Tuning a minibinder against a Spo0A C-terminal domain protein

The target is a Ruminococcus sp. protein containing a sporulation initiation factor Spo0A C-terminal domain, and the binder is a 66-residue minibinder. All structures and binding outcomes here come from computation, and none has been measured.

Target sequence: MREKETKFMDEVIIYNEGELHYEITRILNSLCFSPKYDGFNYLREAVRIVFASDRLMTGISKTVYPLVAKRSGKTPAAVERGMRFAISRAWEISETESKLKIFGNRALDKNWVPTNGELIYSLVDRLCCEAMLDSERYL

Starting binder: RKRIKIIAINLSDGSFIFVPKLPNGSILRITSESLEKYKPEDSENSEKIKEGIKLAKEVLKKLRKR

Structure prediction before any mutation:
């Protein structure tokens, strides 16, 4: 969130949507995801959708693939497959250290590859944690 | 100096996502739309979540006075 406008109000940090987009892209790049695969954009959009959803609403997970598909002009099946392919390619390439930062000890299992859902929700959790750490730096 | 208690993300359609800090370290993400639909009789929410919702409503009110 370093290049975007960050505003303060009493006890509040305010970010914009571009900062969210930037942070998702940064984390995907750190895991060696490549924008040449359609799954890169599908995953980024899915993370944005889940991050923008909340506990007070139900059923969002049942709509993630259809929403990404609608926004991408694709089918939900193509979205699911594109995500799965992008993850498998990234997991072949990325360093264990980078995976450890997000998944902890699960990343020590060389045969483990996250499901689409595991990756998406882990990235959402990571974004929240990083935002909270950033809030300590702004105090 | 004040501790940051809540993060707000200003979406391009003018709405917000709020991420209040909860005392137990839990993560609550709530949209401004859901805050407007929140019904107090939803008794399943913990006291910590109710505090987070209250803070988010206060912040939303201040942001919309502008």
């Amino acid at each position: 969130m370093r290049e975007k406008e960050t505003k303060f109000m009493d006890e509040v940090i305010i970010y914009n949507e571009g900062e969210l987009h930037y942070e998702i892209t940064r984390i995907l790049n750190s895991l060696c995801f490549s924008p040449k695969y359609d799954g890169f954009n599908y995953l980024r959009e899915a993370v944005r959708i889940v991050f923008a959803s909340d506990r007070l609403m139900t059923g969002i997970s049942k709509t993630v693939y259809p929403l990404v598909a609608k926004r991408s002009g694709k089918t939900p099946a193509a979205v699911e497959r594109g995500m799965r392919f992008a993850i498998s390619r990234a997991w072949e390439i990325s360093e264990t250290e980078s995976k450890l930062k997000i998944f902890g000890n699960r990343a020590l299992d060389k045969n483990w590859v996250p499901t689409n859902g595991e990756l998406i929700y882990s990235l959402v959790d990571r974004l929240c944690c990083e935002a909270m750490l950033d809030s300590e730096r702004y105090l | 100096r004040k501790r940051i208690k809540i993060i707000a993300i200003n979406l391009s359609d003018g709405s917000f996502i709020f991420v209040p800090k909860l005392p137990n370290g839990s993560i609550l993400r709530i949209t401004s739309e859901s805050l407007e639909k929140y019904k107090p009789e939803d008794s399943e929410n913990s006291e910590k979540i109710k505090e987070g919702i209250k803070l988010a409503k206060e912040v939303l009110k201040k942001l919309r006075k502008r």

The starting design lays its first strand alongside the target's Glu11 to Glu17 stretch, pairing backbone to backbone. Binder Ile7, Ile9, Ile17 and Val19 face a largely nonpolar patch that includes target Tyr15, Phe51, Ala52 and Met132. On the third strand, binder Arg29 hydrogen bonds to the backbone of target Val50 and Phe51, and Thr31 to target Asp54. The binder's second helix rests against target Met9 and Val12.

Each variant is compared with the parent sequence, meaning the best design so far. Mutations always refer to the binder.

1. With K5H + A8R in place, the target is predicted to be engaged less well than by the parent sequence. Both positions lie on the first strand, where Lys5 forms a salt bridge with target Glu11 and Ala8 pairs with the backbone of target Ile13 and Tyr15. Mostly uncharged histidine would weaken that bridge, and arginine may crowd the pairing. The variant has no reliable pose, so both explanations are inferences.

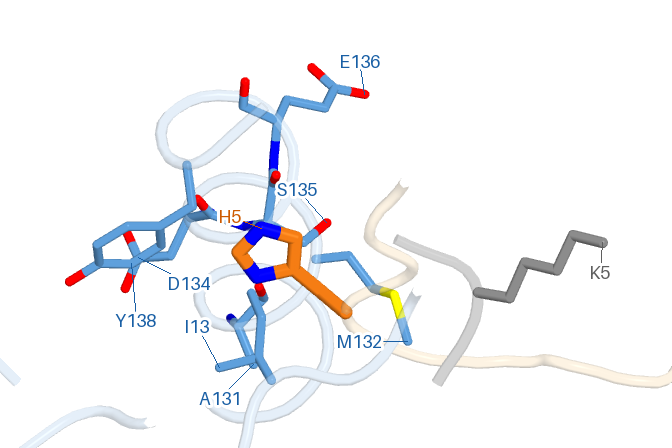
K5H overlaid on the parent's pose near target Ile13, Met132 and Ser135, with the old side chain gray, the new one orange and target residues blue. These views use one predicted model apiece and draw its polar contacts as dashes; the description keeps to bonds found in a majority of the models.

2. For binding to the target, R3P + K5R + I7V + S12D is predicted to be detrimental. In the parent, Arg3 touches target Leu139, Lys5 pairs with Glu11, Ile7 sits against Tyr15, Ala131 and Met132, and Ser12 hydrogen bonds to Glu17. Valine could underfill the Ile7 site, and aspartate brings a negative charge toward Glu17, but the placement is too uncertain to assign blame.

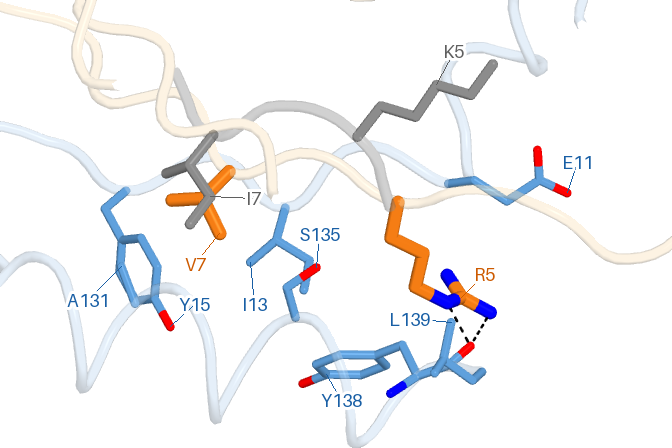
I7V and K5R with target Glu11, Ile13, Tyr15, Ala131 and Ser135.

3. The A8L + T31V + N45E + L63S variant is dropped, with weaker predicted binding. Valine lacks the hydroxyl that Thr31 offers target Asp54, and serine gives up the nonpolar bulk that Leu63 sets against target Met9. Ala8 belongs to the paired strand, while Asn45 only grazes the target. Without a dependable model of this complex, the individual costs remain unknown.

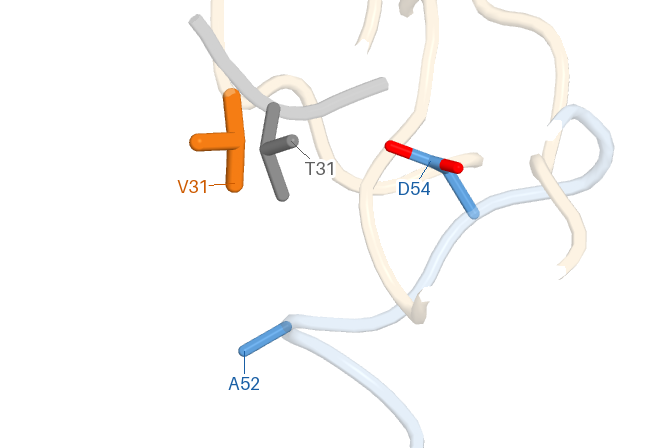
T31V overlaid on the parent's pose beside target Ala52 and Asp54.

4. Predicted binding deteriorates after L28F + S34P + I53M + K62A. Proline cannot reproduce a side-chain hydrogen bond from Ser34 to target Asp54, and alanine shortens the reach of Lys62 toward target Met9. Leu28 and Ile53 have little or no target contact, so any effect there may come through the binder's own fold. Again, no clear pose emerges.

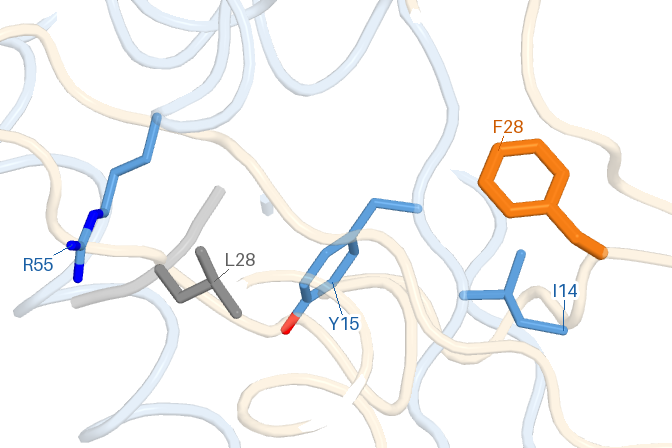
L28F overlaid on the parent's pose, with target Ile14, Tyr15 and Arg55.

5. The prediction is that I9F + P20I greatly strengthens binding, and this becomes the parent sequence. On the first strand, Phe9 keeps the contacts of Ile9 with target Tyr15 and Phe51 and adds Leu20. An aromatic ring plausibly fills this hydrophobic site better. Ile20, like the proline, only brushes target Met132, though it may make a more regular second strand.

The pose also shifts. Binder Lys5 loses its backbone pairing with target Glu11 and meets Met132, while binder Val19 and Ile27 gain target Cys128 and Cys129, respectively. Neither mutation is tested alone, so they share the credit.

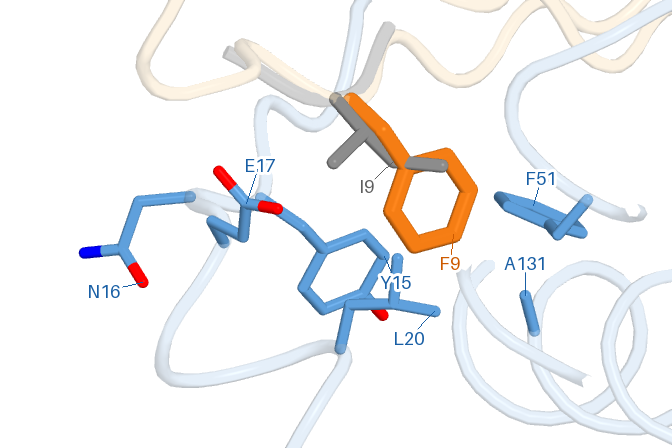
I9F among target Tyr15, Leu20, Phe51 and Ala131.

6. With I7M + L55G in place, the modelled binding is far weaker than the parent's. Met7 still reaches target Tyr15, Ala131 and Met132 but loses Ser135. Position 55, in the second helix, makes only glancing contact before and after. That small change in contacts hardly explains the drop. Glycine may destabilize the helix, or flexible methionine may suit the strand less than branched isoleucine.

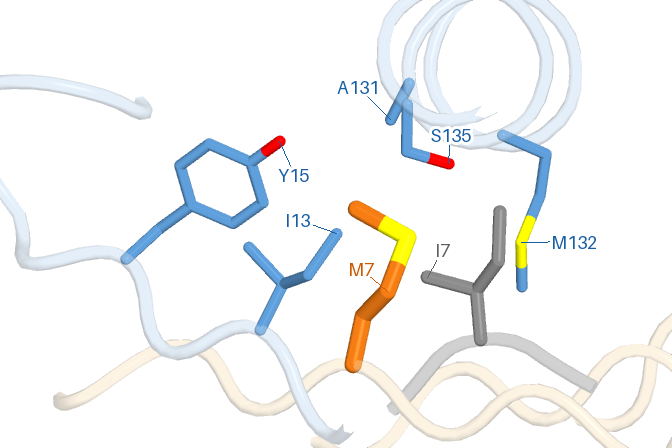
I7M with target Tyr15, Ala131, Met132 and Ser135.

7. N10K is predicted to be beneficial and is carried forward. Lys10 keeps the first strand's backbone hydrogen bond to target Tyr15, but the one to Glu17 drops out of this model. Binder Leu11 gains contact with Glu17, and Ile7 loses Ser135. These contacts do not explain the gain, and no new salt bridge appears. Lysine may simply suit a strand better than asparagine, or complement the acidic surroundings.

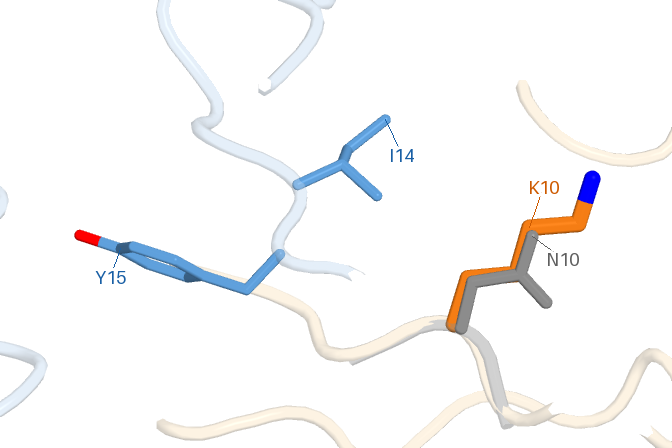
N10K beside target Ile14 and Tyr15.

8. The I7Q + I17V + V19A + K62P variant is a drop, as it is expected to bind far worse. Glutamine puts a polar group into the nonpolar site at target Tyr15, Ala131 and Met132. Positions 17 and 19 both shrink where they cover target Phe51. Proline may disrupt the second helix, and it removes the salt bridge Lys62 now makes with target Asp10. The complex cannot be modelled reliably, so no single cause stands out.

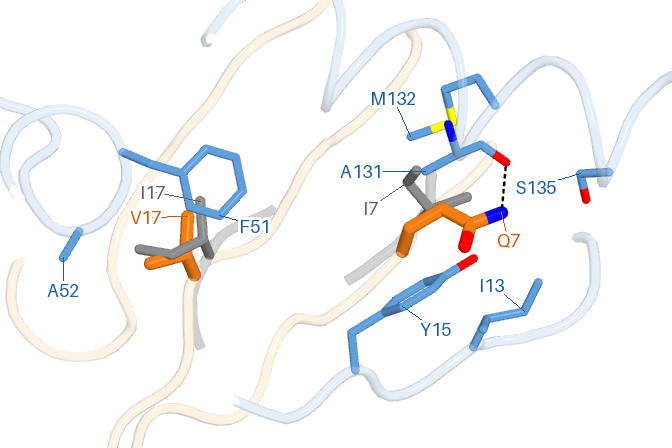
I7Q and I17V with target Tyr15, Phe51, Ala52 and Met132.

9. Predicted binding improves after I17V + V19I, giving a new parent sequence. On the second strand, Val17 keeps target Phe51 but loses Ala52 in this model. Ile19 holds Phe51 and Cys128 and extends to Met132. Moving a little bulk from 17 to 19 seems to fit the surface better. I17V also appears in variant 8, so it is evidently acceptable in the right company.

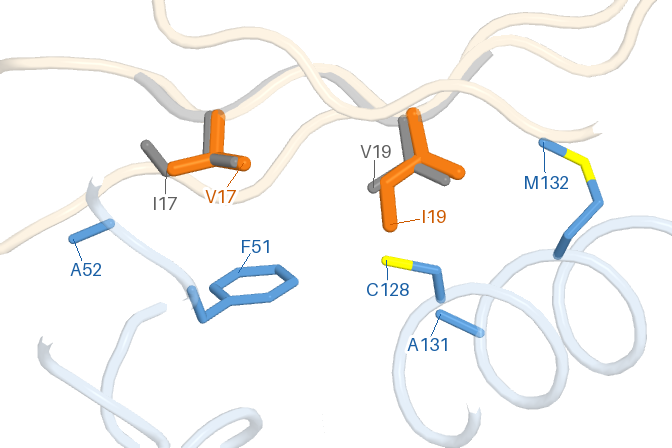
V19I and I17V against target Phe51, Ala52, Cys128 and Met132.

10. The expectation is that R3N + F16L + I27E + R29Y greatly weakens binding. In the parent, Arg29 hydrogen bonds to the backbone of target Val50, Phe51 and Ser53 while lying against Val124 and Cys128. Tyrosine cannot offer that array of donors. Glu27 puts a charge where isoleucine meets target Cys129 and Met132. Arg3 and Phe16 hardly engage the target, so I suspect the third-strand mutations, though there is no trustworthy pose to check.

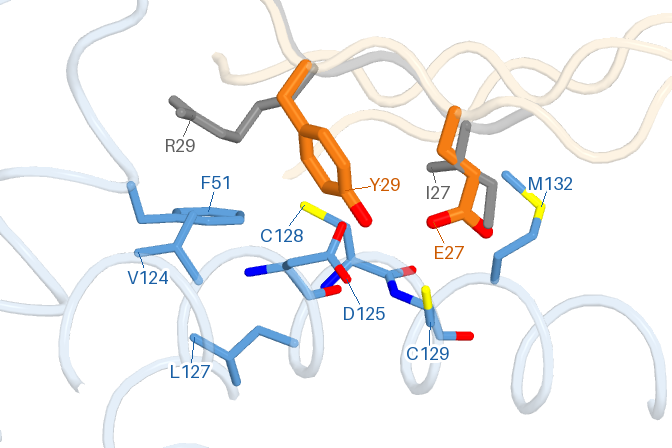
R29Y and I27E overlaid on the parent's pose, with target Phe51, Val124, Cys128, Cys129 and Met132.

11. With K2L + K21R + S34A + I49E in place, the target is predicted to be engaged better, and all four join the parent sequence. Arg21 keeps the lysine's contact with target Met132 and its salt bridge to Glu136. Ala34 gives up the hydrogen bond to target Asp54, which is therefore dispensable here. Positions 2 and 49 make no lasting target contact, while binder Ile6 gains target Phe8. The contacts leave the source of the gain unclear.

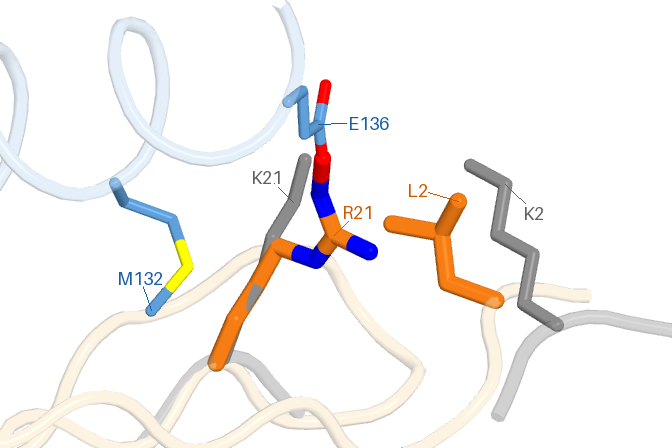
K21R and K2L, with target Met132 and Glu136.

12. V17P + V59N is predicted to be strongly detrimental. Pro17 still touches target Phe51 and Ala52, but proline lacks a backbone NH and may distort the second strand. In the helix, Val59 sits against target Phe8, Met9 and Val12. Asn59 keeps only Val12 and hydrogen bonds to Asp10 instead. Binder Ile6 also loses Phe8. New polar contacts apparently fail to offset the lost nonpolar cover, the strand disturbance, or both.

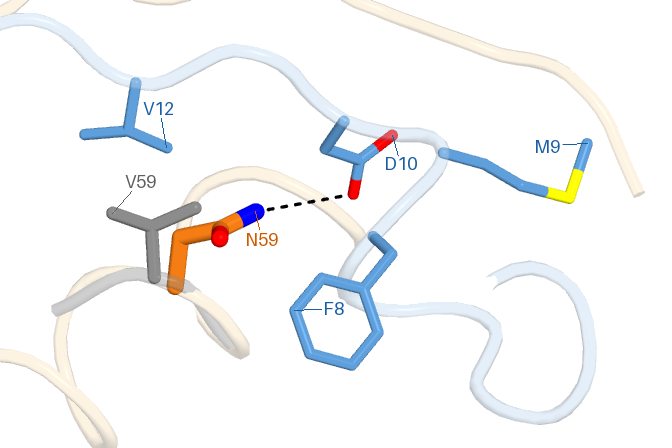
V59N with target Phe8, Met9, Asp10 and Val12.

13. The V17L + I27M variant is dropped, with far weaker predicted binding. Leu17 touches the same target Phe51 and Ala52 as valine, while Met27 moves from target Cys129 to Met132. Binder Arg29 loses its side-chain contact with Phe51, and Lys5 and Ile6 lose Glu136 and Phe8. Both mutations remove a beta-branched side chain from a strand, which suggests that shape matters as well as hydrophobicity.

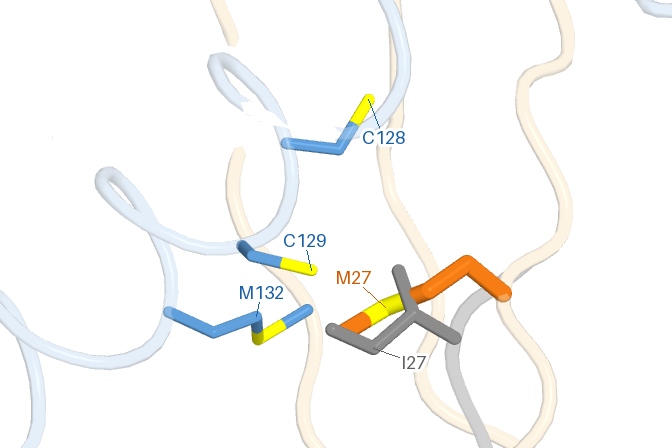
I27M near target Cys128, Cys129 and Met132.

14. Predicted binding remains comparable after S12D + E58K, so the parent sequence stays. In the loop, Asp12 keeps its backbone hydrogen bond to target Glu17 but trades the serine's side-chain bond for a close like charge. Lys58 gains a salt bridge to target Glu5, where glutamate had no stable contact, and binder Thr31 loses its backbone bond to Asp54. These effects may cancel, or each may be small.

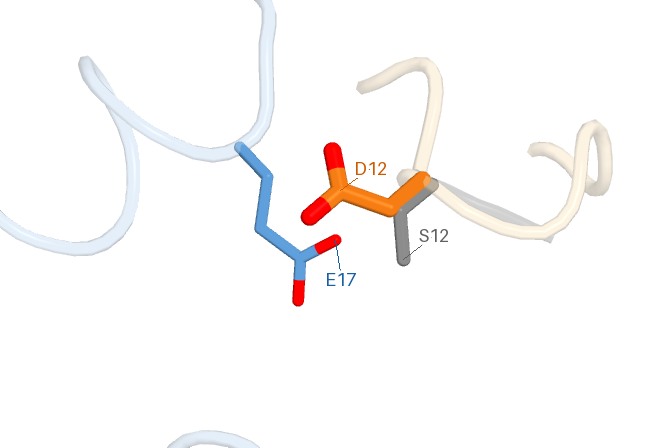
S12D beside target Glu17.

15. The prediction is that L11N + I19W weakens binding sharply. Asn11 only grazes target Ala52, which leucine covers. Trp19 keeps target Phe51 and Cys128, adds Val124 and a hydrogen bond to the Phe51 backbone, and loses Met132. Meanwhile binder Phe9 loses Ala131, and Lys10 loses the backbone bond to Glu17 that the current parent has. The large indole may be displacing its neighbors, although Asn11 could also contribute.

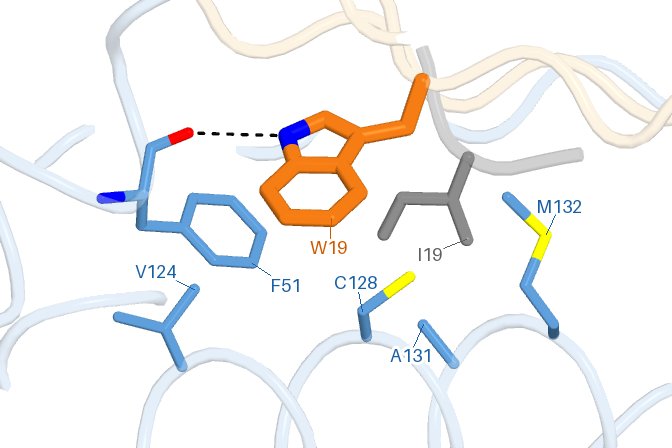
I19W among target Phe51, Val124, Cys128 and Met132.

16. With F9R + R21K in place, the target is predicted to be engaged far less well. Arg9 still lies against target Tyr15, Leu20 and Phe51 and gains a salt bridge to Glu23, but it loses Ala131. Binder Ile7 loses Tyr15, and Lys10 its backbone bond to Glu17. Lys21 retains the arginine's contacts and was present in earlier parents. The likelier cause is therefore a charged side chain replacing the ring in a hydrophobic site.

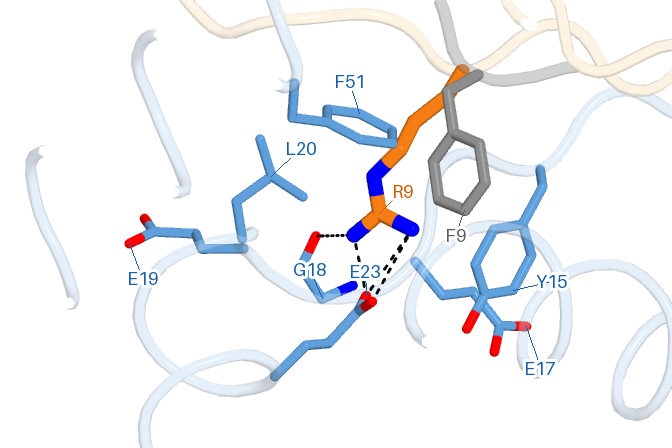
F9R with target Tyr15, Leu20, Glu23 and Phe51.

The best design overall is variant 11, which carries K2L + I9F + N10K + I17V + V19I + P20I + K21R + S34A + I49E. It is predicted to bind far better than the starting design, and its interface is modelled with confidence.

Final binder: RLRIKIIAFKLSDGSFVFIIRLPNGSILRITSEALEKYKPEDSENSEKEKEGIKLAKEVLKKLRKR

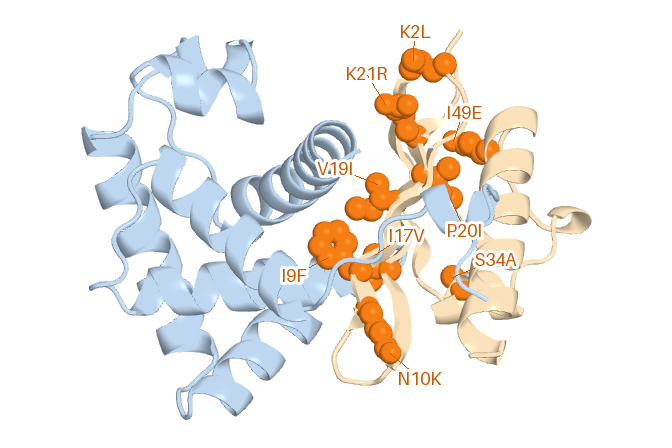
The whole final complex, with the target pale blue, the binder pale orange and side chains that differ from the start as orange spheres.

So what does this target want? The predictions favor a binder strand that pairs through positions 8 and 10 with the backbone of target Ile13, Tyr15 and Glu17, with alanine at 8 and lysine at 10. Beside it, they favor Phe9 against target Tyr15, Leu20, Phe51 and Ala131. Beta-branched Ile7, Val17, Ile19 and Ile27 cover the rest of the patch through Ala52, Cys128, Cys129 and Met132. Binder Leu55, Val59 and Leu63 supply a second nonpolar surface around target Phe8 and Met9.

At the rim, the favored design has Arg29 bonding to the target backbone around Phe51, a positive residue at 21 facing Glu136, Thr31 at Asp54 and Ser12 at Glu17.

The models argue against charged or polar groups in the hydrophobic sites, tryptophan at 19, loss of beta-branching in the contacting strands, and new prolines or glycines within strands and helices. An extra salt bridge or hydrogen bond does not rescue a variant that disturbs the nonpolar fit. Most of these preferences come from combined mutations, so they are firmer as a pattern than for any single position.